# Reshaping a minibinder for a Deinococcus nucleoside monophosphate kinase

Let's begin with the surface we're covering. On this Deinococcus nucleoside monophosphate kinase, it takes in a stretch of strand and neighbouring helices, mixing hydrophobic side chains with charged ones.

Here is the target: MPQPQLIALIGPPCSGKGTLARRLKDHVGAQHVETGALLREEAERNPDLARQLEAGEIIGDEGLERLLGQHLQEAWDNGRNVILDGTPRRVSQLHLLMSGPYGQAGRLRVLALDVPPDVVRARALSRGEGRADDTEEGIERRLDVYQNETQPVLTDPGLRQMPFSLLSGLLSPEELYALAVQTLKVWGDGT

And here is the starting minibinder, 63 residues long: MSKIEIVEEDIKESIKAFKRIYRELGPYLDFEILRKIAKPYNKLQRELLKILKELEEEEEKKR

Modelled complex:
């Protein structure tokens, strides 16, 4: 019986990452772990965290990394595949994943999506109905964080030691899914 | 090998080739160079996926 895998999805805003995550979740029979949702879910059981979120306090990276580590250890102990969305956002988080159970077992993989910034902006504007962070300022802030903090993950030496592919987010959702499935087959996780 | 198997193998080989270059050139890469390397692979993969879809539709019509 093959050991479970963790596939981390990395990409700029509006890259198609979420749609791909949902389809890959179904394909591999995985638990979809999204960092923001995890934090909100934990706040339901943690009054101190809920108060911190309501007060607008910045939740430290250390606390988030511990919470994520607990969830990933639980998934590992239960033999679950994971599609991870929202982490890593910086190199230190990649290395935390590498030190965790999936990374230590050689079961950490990264799929990255590349979309040019102009396309990100165009997609965000076409989706701007009802989303507060779809303003020009919100889009540029998210792009800036991605470019300065997240893109260095994609050239980190740690990725040379694990399965990694950089796919075009300009592919249609169906093409992107089909290519991701072929990528999983190369990594030995397909069918 | 069937036509479908041939095309799938070419897609897989392109994925392996990108990973080999990524592994060997890693110390010398920044993101813009990585993007430039990935672009021809993504173009080939897209065209092979179109061919694969056409072949799969042909096979479905035979059923």

The binder laid two helices across this surface. The first ran from the target's K185 and V186 towards F164 and R160, and the second ran back from the target's L154, over L166, to L179. Throughout, residues with three-digit numbers are the target's, and the rest are the binder's.

Every interface here was modelled, and every effect on binding was predicted, not measured.

## Y22L/F31T

Against the starting design, Y22L/F31T lost heavily on predicted affinity. Y22, on helix 1, had hydrogen-bonded to the target's L154 backbone and rested against L159, R160 and F164; leucine kept only F164. On helix 2, F31 had covered Q151 and L154, whereas threonine hardly reached the target. Losing either ring could explain the result.

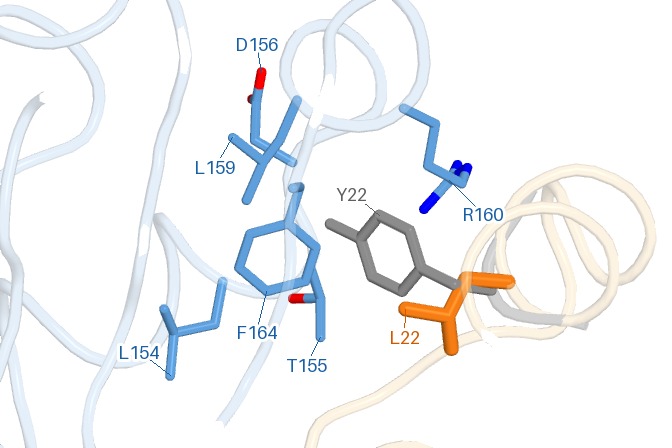
Y22L, with the old side chain gray, the new one orange, and target residues including L154, R160 and F164 blue. The close-ups each come from a single predicted structure, whose polar contacts are dashed; the description keeps to bonds found in a majority of the models.

## F31P/L34Q

In this binder, F31P/L34Q sharply reduced predicted binding. Both original helix 2 residues had met the target's L154, with L34 also reaching L166. The new design couldn't be placed reliably. Proline may have disturbed the helix, and glutamine probably suited those leucines poorly.

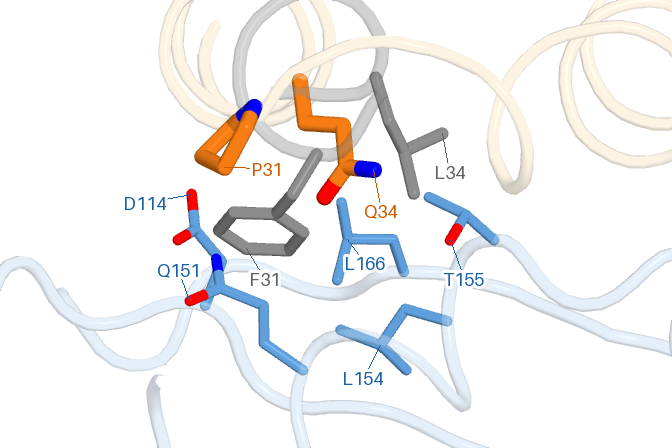
F31P and L34Q with target residues Q151, L154 and L166.

## G26L/A38Q

The sequence containing G26L/A38Q was predicted to bind more loosely. Yet leucine reached from the binder's loop to T155, P157 and R160, where glycine had only grazed R160. Glutamine kept alanine's contact with L166 and added a hydrogen bond to its backbone. Meanwhile the binder's F18, Y22 and L34 each lost packing, so the added bulk may have unsettled the existing fit.

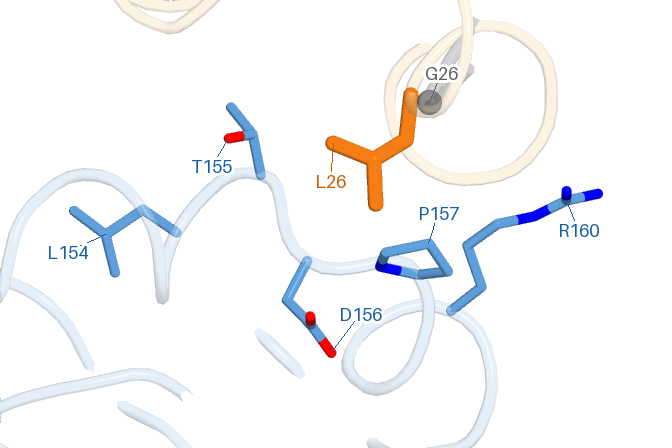
G26L with target residues T155, P157 and R160.

## E8R/R46G

With E8R/R46G, predicted affinity was roughly retained, and the starting design stayed. Gone were the salt bridges from E8 on helix 1 to K185 and from R46 on helix 2 to E175, and neither replacement made much contact. Those bridges seemed dispensable, perhaps because water competes well for exposed charges.

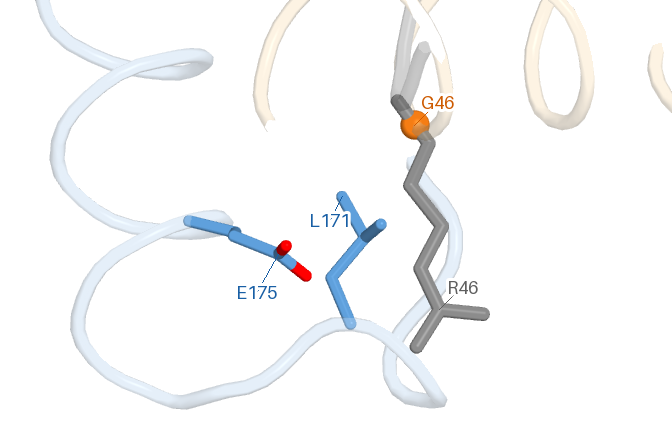
R46G with target residues L171 and E175.

## G26D/Q45T

After G26D/Q45T, modelled binding moved downward. Aspartate, like glycine, only brushed the target's R160, and threonine kept glutamine's helix 2 contact with L179. The cost may have been indirect, since the binder's F18 came away from L166, and N42 from S168.

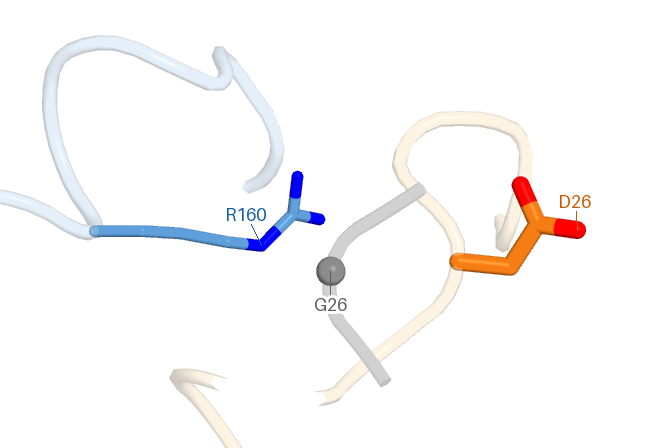
G26D with target residue R160.

## F31K/K50R

F31K/K50R shifted predicted binding very unfavorably. Lysine gave up the ring's close fit against Q151 and L154. On helix 2, R50 turned a glancing contact with E175 into a salt bridge, but R46 lost its own bridge there. With one bridge merely traded for another, the missing phenylalanine looked the likelier cause.

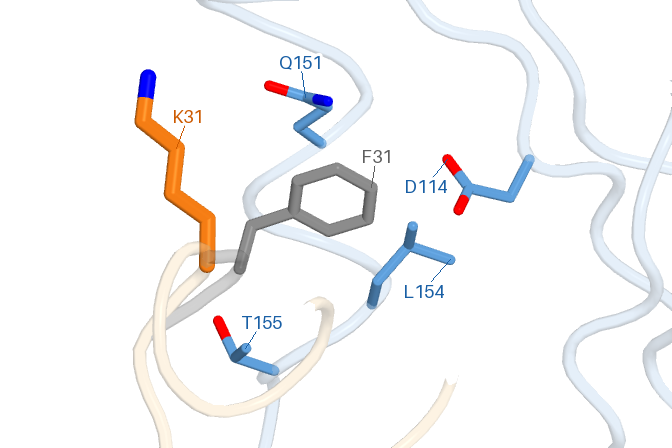
F31K with target residues Q151, L154 and T155.

## E8Q/D30Y

Against the best design so far, still the original, E8Q/D30Y lost badly on predicted affinity. E8 had paired with K185, and D30, in the loop, had skimmed T155. No dependable complex emerged, so contacts couldn't explain the loss. Since E8 had been replaced before without evident cost, D30Y was the stronger suspect.

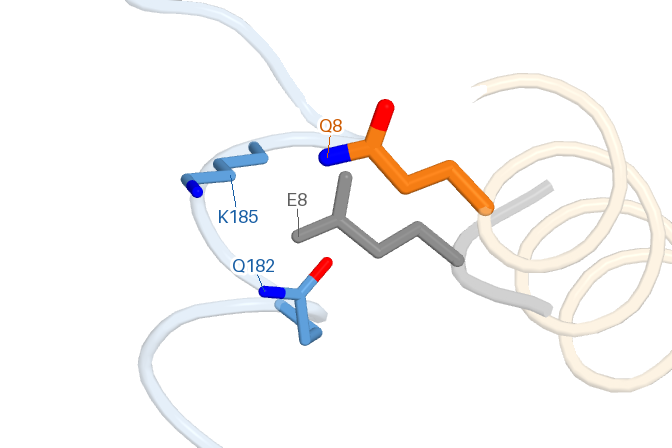
E8Q with target residues Q182 and K185.

## P27E/Y41F

P27E/Y41F boosted predicted binding, and both changes were carried forward. The contacts didn't tell us why. Loop position 27 still only grazed R160, and position 41 on helix 2 had no lasting target contact either way. Glutamate might have attracted that arginine at a distance, or phenylalanine might have steadied the binder's fold.

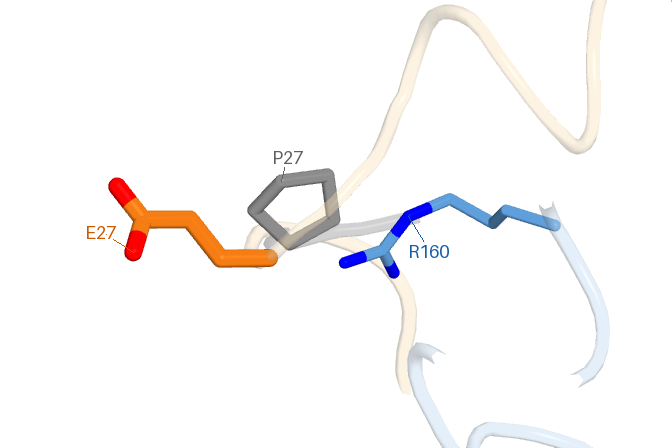
P27E with target residue R160.

## L49V/K53L

The sequence containing L49V/K53L bound more tightly in the model and became the best design so far. On helix 2, valine kept E175 and L179 but released A178. L53 settled against E174, E175 and A178, where lysine had found no regular partner, and the binder's E8 gained a hydrogen bond to Q182.

Leucine suits an alanine and the carbon stems of glutamates, so extending the interface plausibly outweighed some lost contacts at F164 and L166. Neither change was tested alone, though.

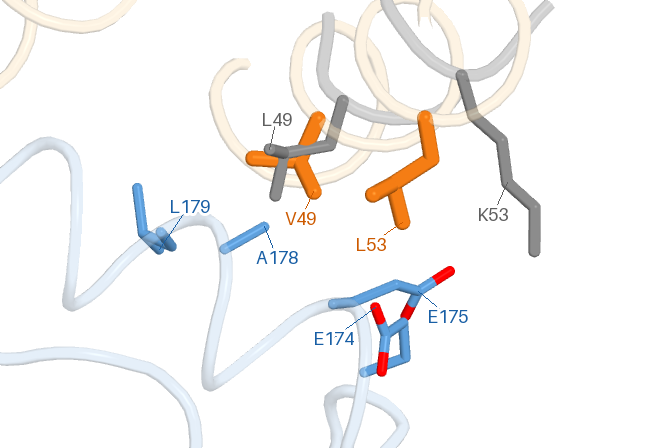
L49V and K53L with target residues E174, E175, A178 and L179.

## F31H/Q45R

With F31H/Q45R, predicted affinity was greatly diminished. F31 had lain against Q151 and L154, and Q45 against L179, but the new design had no trustworthy placement. Histidine may have been too polar a ring, or arginine an awkward neighbour for leucine.

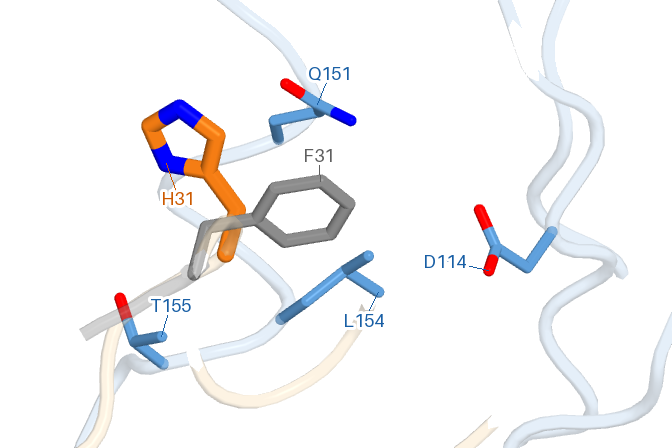
F31H with target residues Q151, L154 and T155.

## L29V/N42R

Per the model, binding after L29V/N42R went down. Arginine, on helix 2, kept asparagine's contact with S168 and added a salt bridge to D114. But the shorter valine drew back from T155 in the loop contact, and the binder's K12 and L34 lost K185 and L154, respectively. Apparently the new bridge couldn't repay the lost packing.

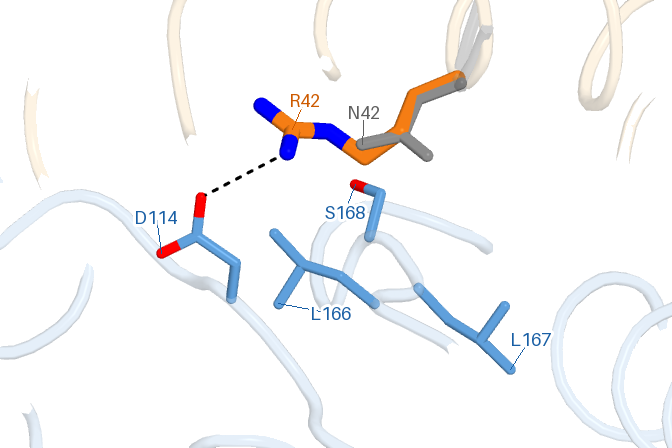
N42R with target residues D114 and S168.

## F18Y/L53I

F18Y/L53I, placed in the best design so far, shifted predicted binding unfavorably. Both positions kept their partners: L166 for position 18 on helix 1, and E174, E175 and A178 for position 53. Elsewhere, the binder's K19, R23 and L34 lost contacts, so the added hydroxyl or altered branching may have nudged the helices.

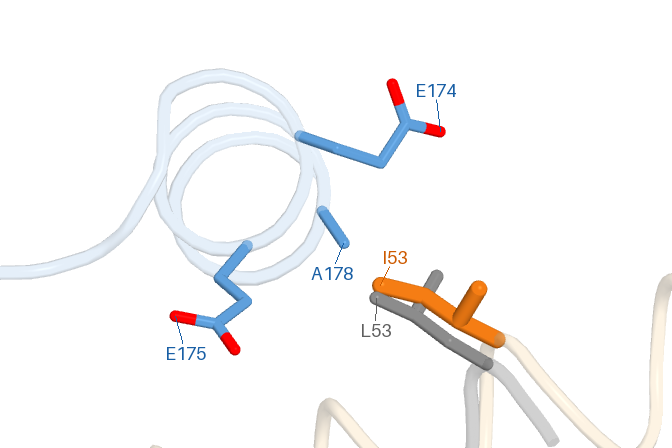
L53I with target residues E174, E175 and A178.

## I11T/R46Y

The I11T/R46Y design lost by a wide margin on predicted affinity. Threonine, on helix 1, still met Q182. Tyrosine lay against L171 and E175, without arginine's salt bridge. That bridge had seemed expendable earlier, so a smaller, more polar residue at 11 or a bulky ring at 46 was the more plausible cause.

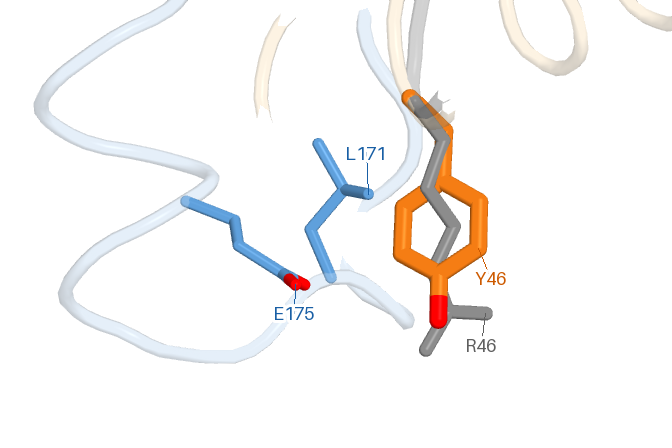
R46Y with target residues L171 and E175.

## K19E/R23E

K19E/R23E left predicted binding about where it was, and wasn't kept. On helix 1, position 19 stayed against F164 but exchanged its hydrogen bond to the M162 backbone for bonds to S165 and W187. Position 23 largely let go of R160. Gains and losses may simply have cancelled.

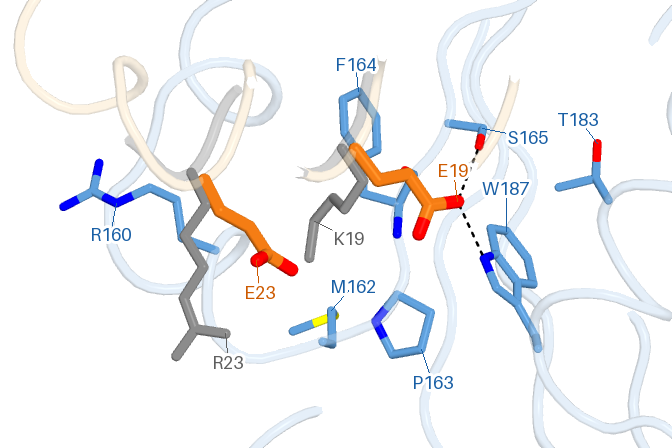
K19E and R23E with target residues R160, M162, S165 and W187.

## K19I/L34A

The sequence containing K19I/L34A was expected to bind more loosely. Isoleucine lost lysine's hydrogen bond to M162 and its close contact with F164. Alanine left L154 and scarcely reached L166. The binder's R23 gained hydrogen bonds to the target backbone, but these apparently couldn't make up for the thinner hydrophobic cover.

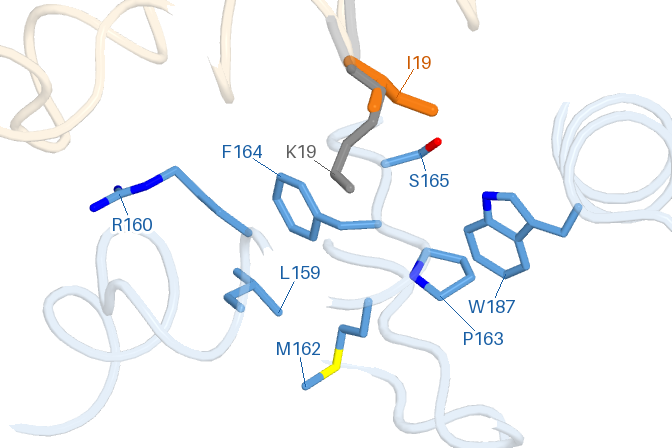
K19I with target residues M162, F164, S165 and W187.

## E27R/L52I

With E27R/L52I, predicted affinity was diminished. Position 27 remained at the fringe of R160, now with a like charge, while isoleucine on helix 2 lost leucine's contact with Q182. Repulsion would fit the earlier P27E design, but the lost packing was an equally reasonable explanation.

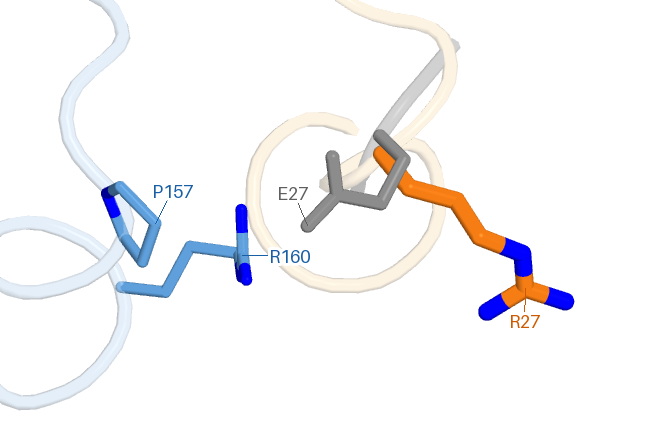
E27R with target residues P157 and R160.

## K16Q/F31Q

After K16Q/F31Q, modelled binding fell steeply. K16, on helix 1, had leaned on V186, and F31 on Q151 and L154. The new complex was too uncertain to read, but the result fitted a need for a large nonpolar side chain at 31.

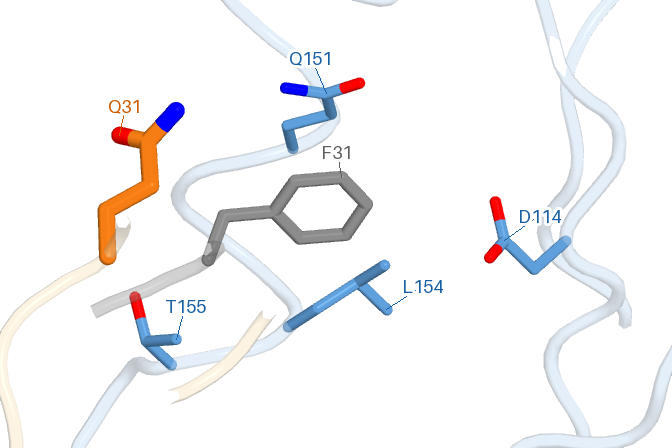
F31Q, laid onto the earlier design's pose, with target residues Q151, L154 and T155.

## I15Y/Q45M

I15Y/Q45M shifted computed binding unfavorably. On helix 1, I15 had nestled among Q182, T183 and V186. Tyrosine kept only V186 of these, while hydrogen-bonding to W187 and the F164 backbone. Methionine preserved the L179 contact. The binder's E8 also lost Q182 and K185, suggesting that the larger ring displaced that end of the helix.

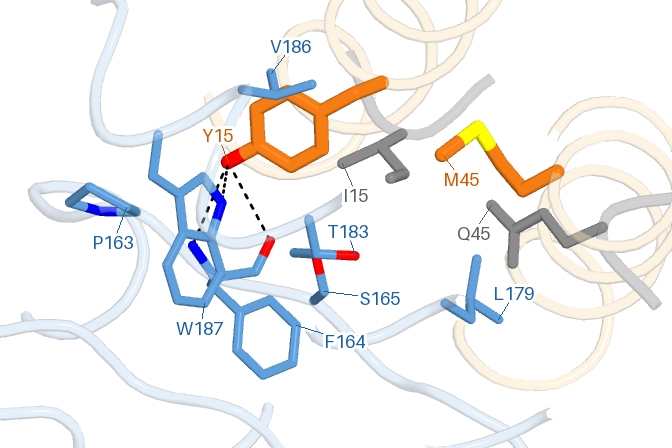
I15Y and Q45M with target residues F164, L179, V186 and W187.

## What this target wants from a binder

The best design overall carried P27E/Y41F/L49V/K53L. It was predicted to bind better than the start, with a confidently modelled interface.

Here is its sequence: MSKIEIVEEDIKESIKAFKRIYRELGEYLDFEILRKIAKPFNKLQRELVKILLELEEEEEKKR

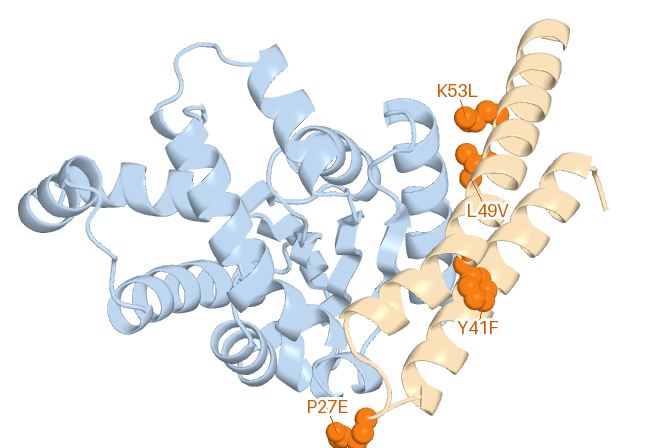
The final complex, with the target pale blue, the binder pale orange, and side chains that differ from the start as orange spheres.

So what should we take home? The changes came in pairs, so lessons about single positions remain inferences. Most consistently, the predictions favored phenylalanine at binder position 31, against the target's Q151 and L154: every design replacing it fared far worse. Nearby, they favored keeping the large side chains of F18, Y22 and L34 over the hydrophobic patch of L154, L159, F164 and L166.

Along the target helix from E174 to V186, they favored aliphatic side chains, namely I11, I15, V49, L52 and L53, together with glutamine at 45. Shape seemed to matter, since even designs swapping leucine for isoleucine lost ground. In the loop, they favored glycine at 26 and glutamate at 27, the latter alongside F41 on helix 2.

Charges at 8, 19, 23 and 46 looked more negotiable. What the predictions discouraged was shrinking the hydrophobic side chains, making them polar, or accepting a new hydrogen bond or salt bridge at the price of well-fitted packing.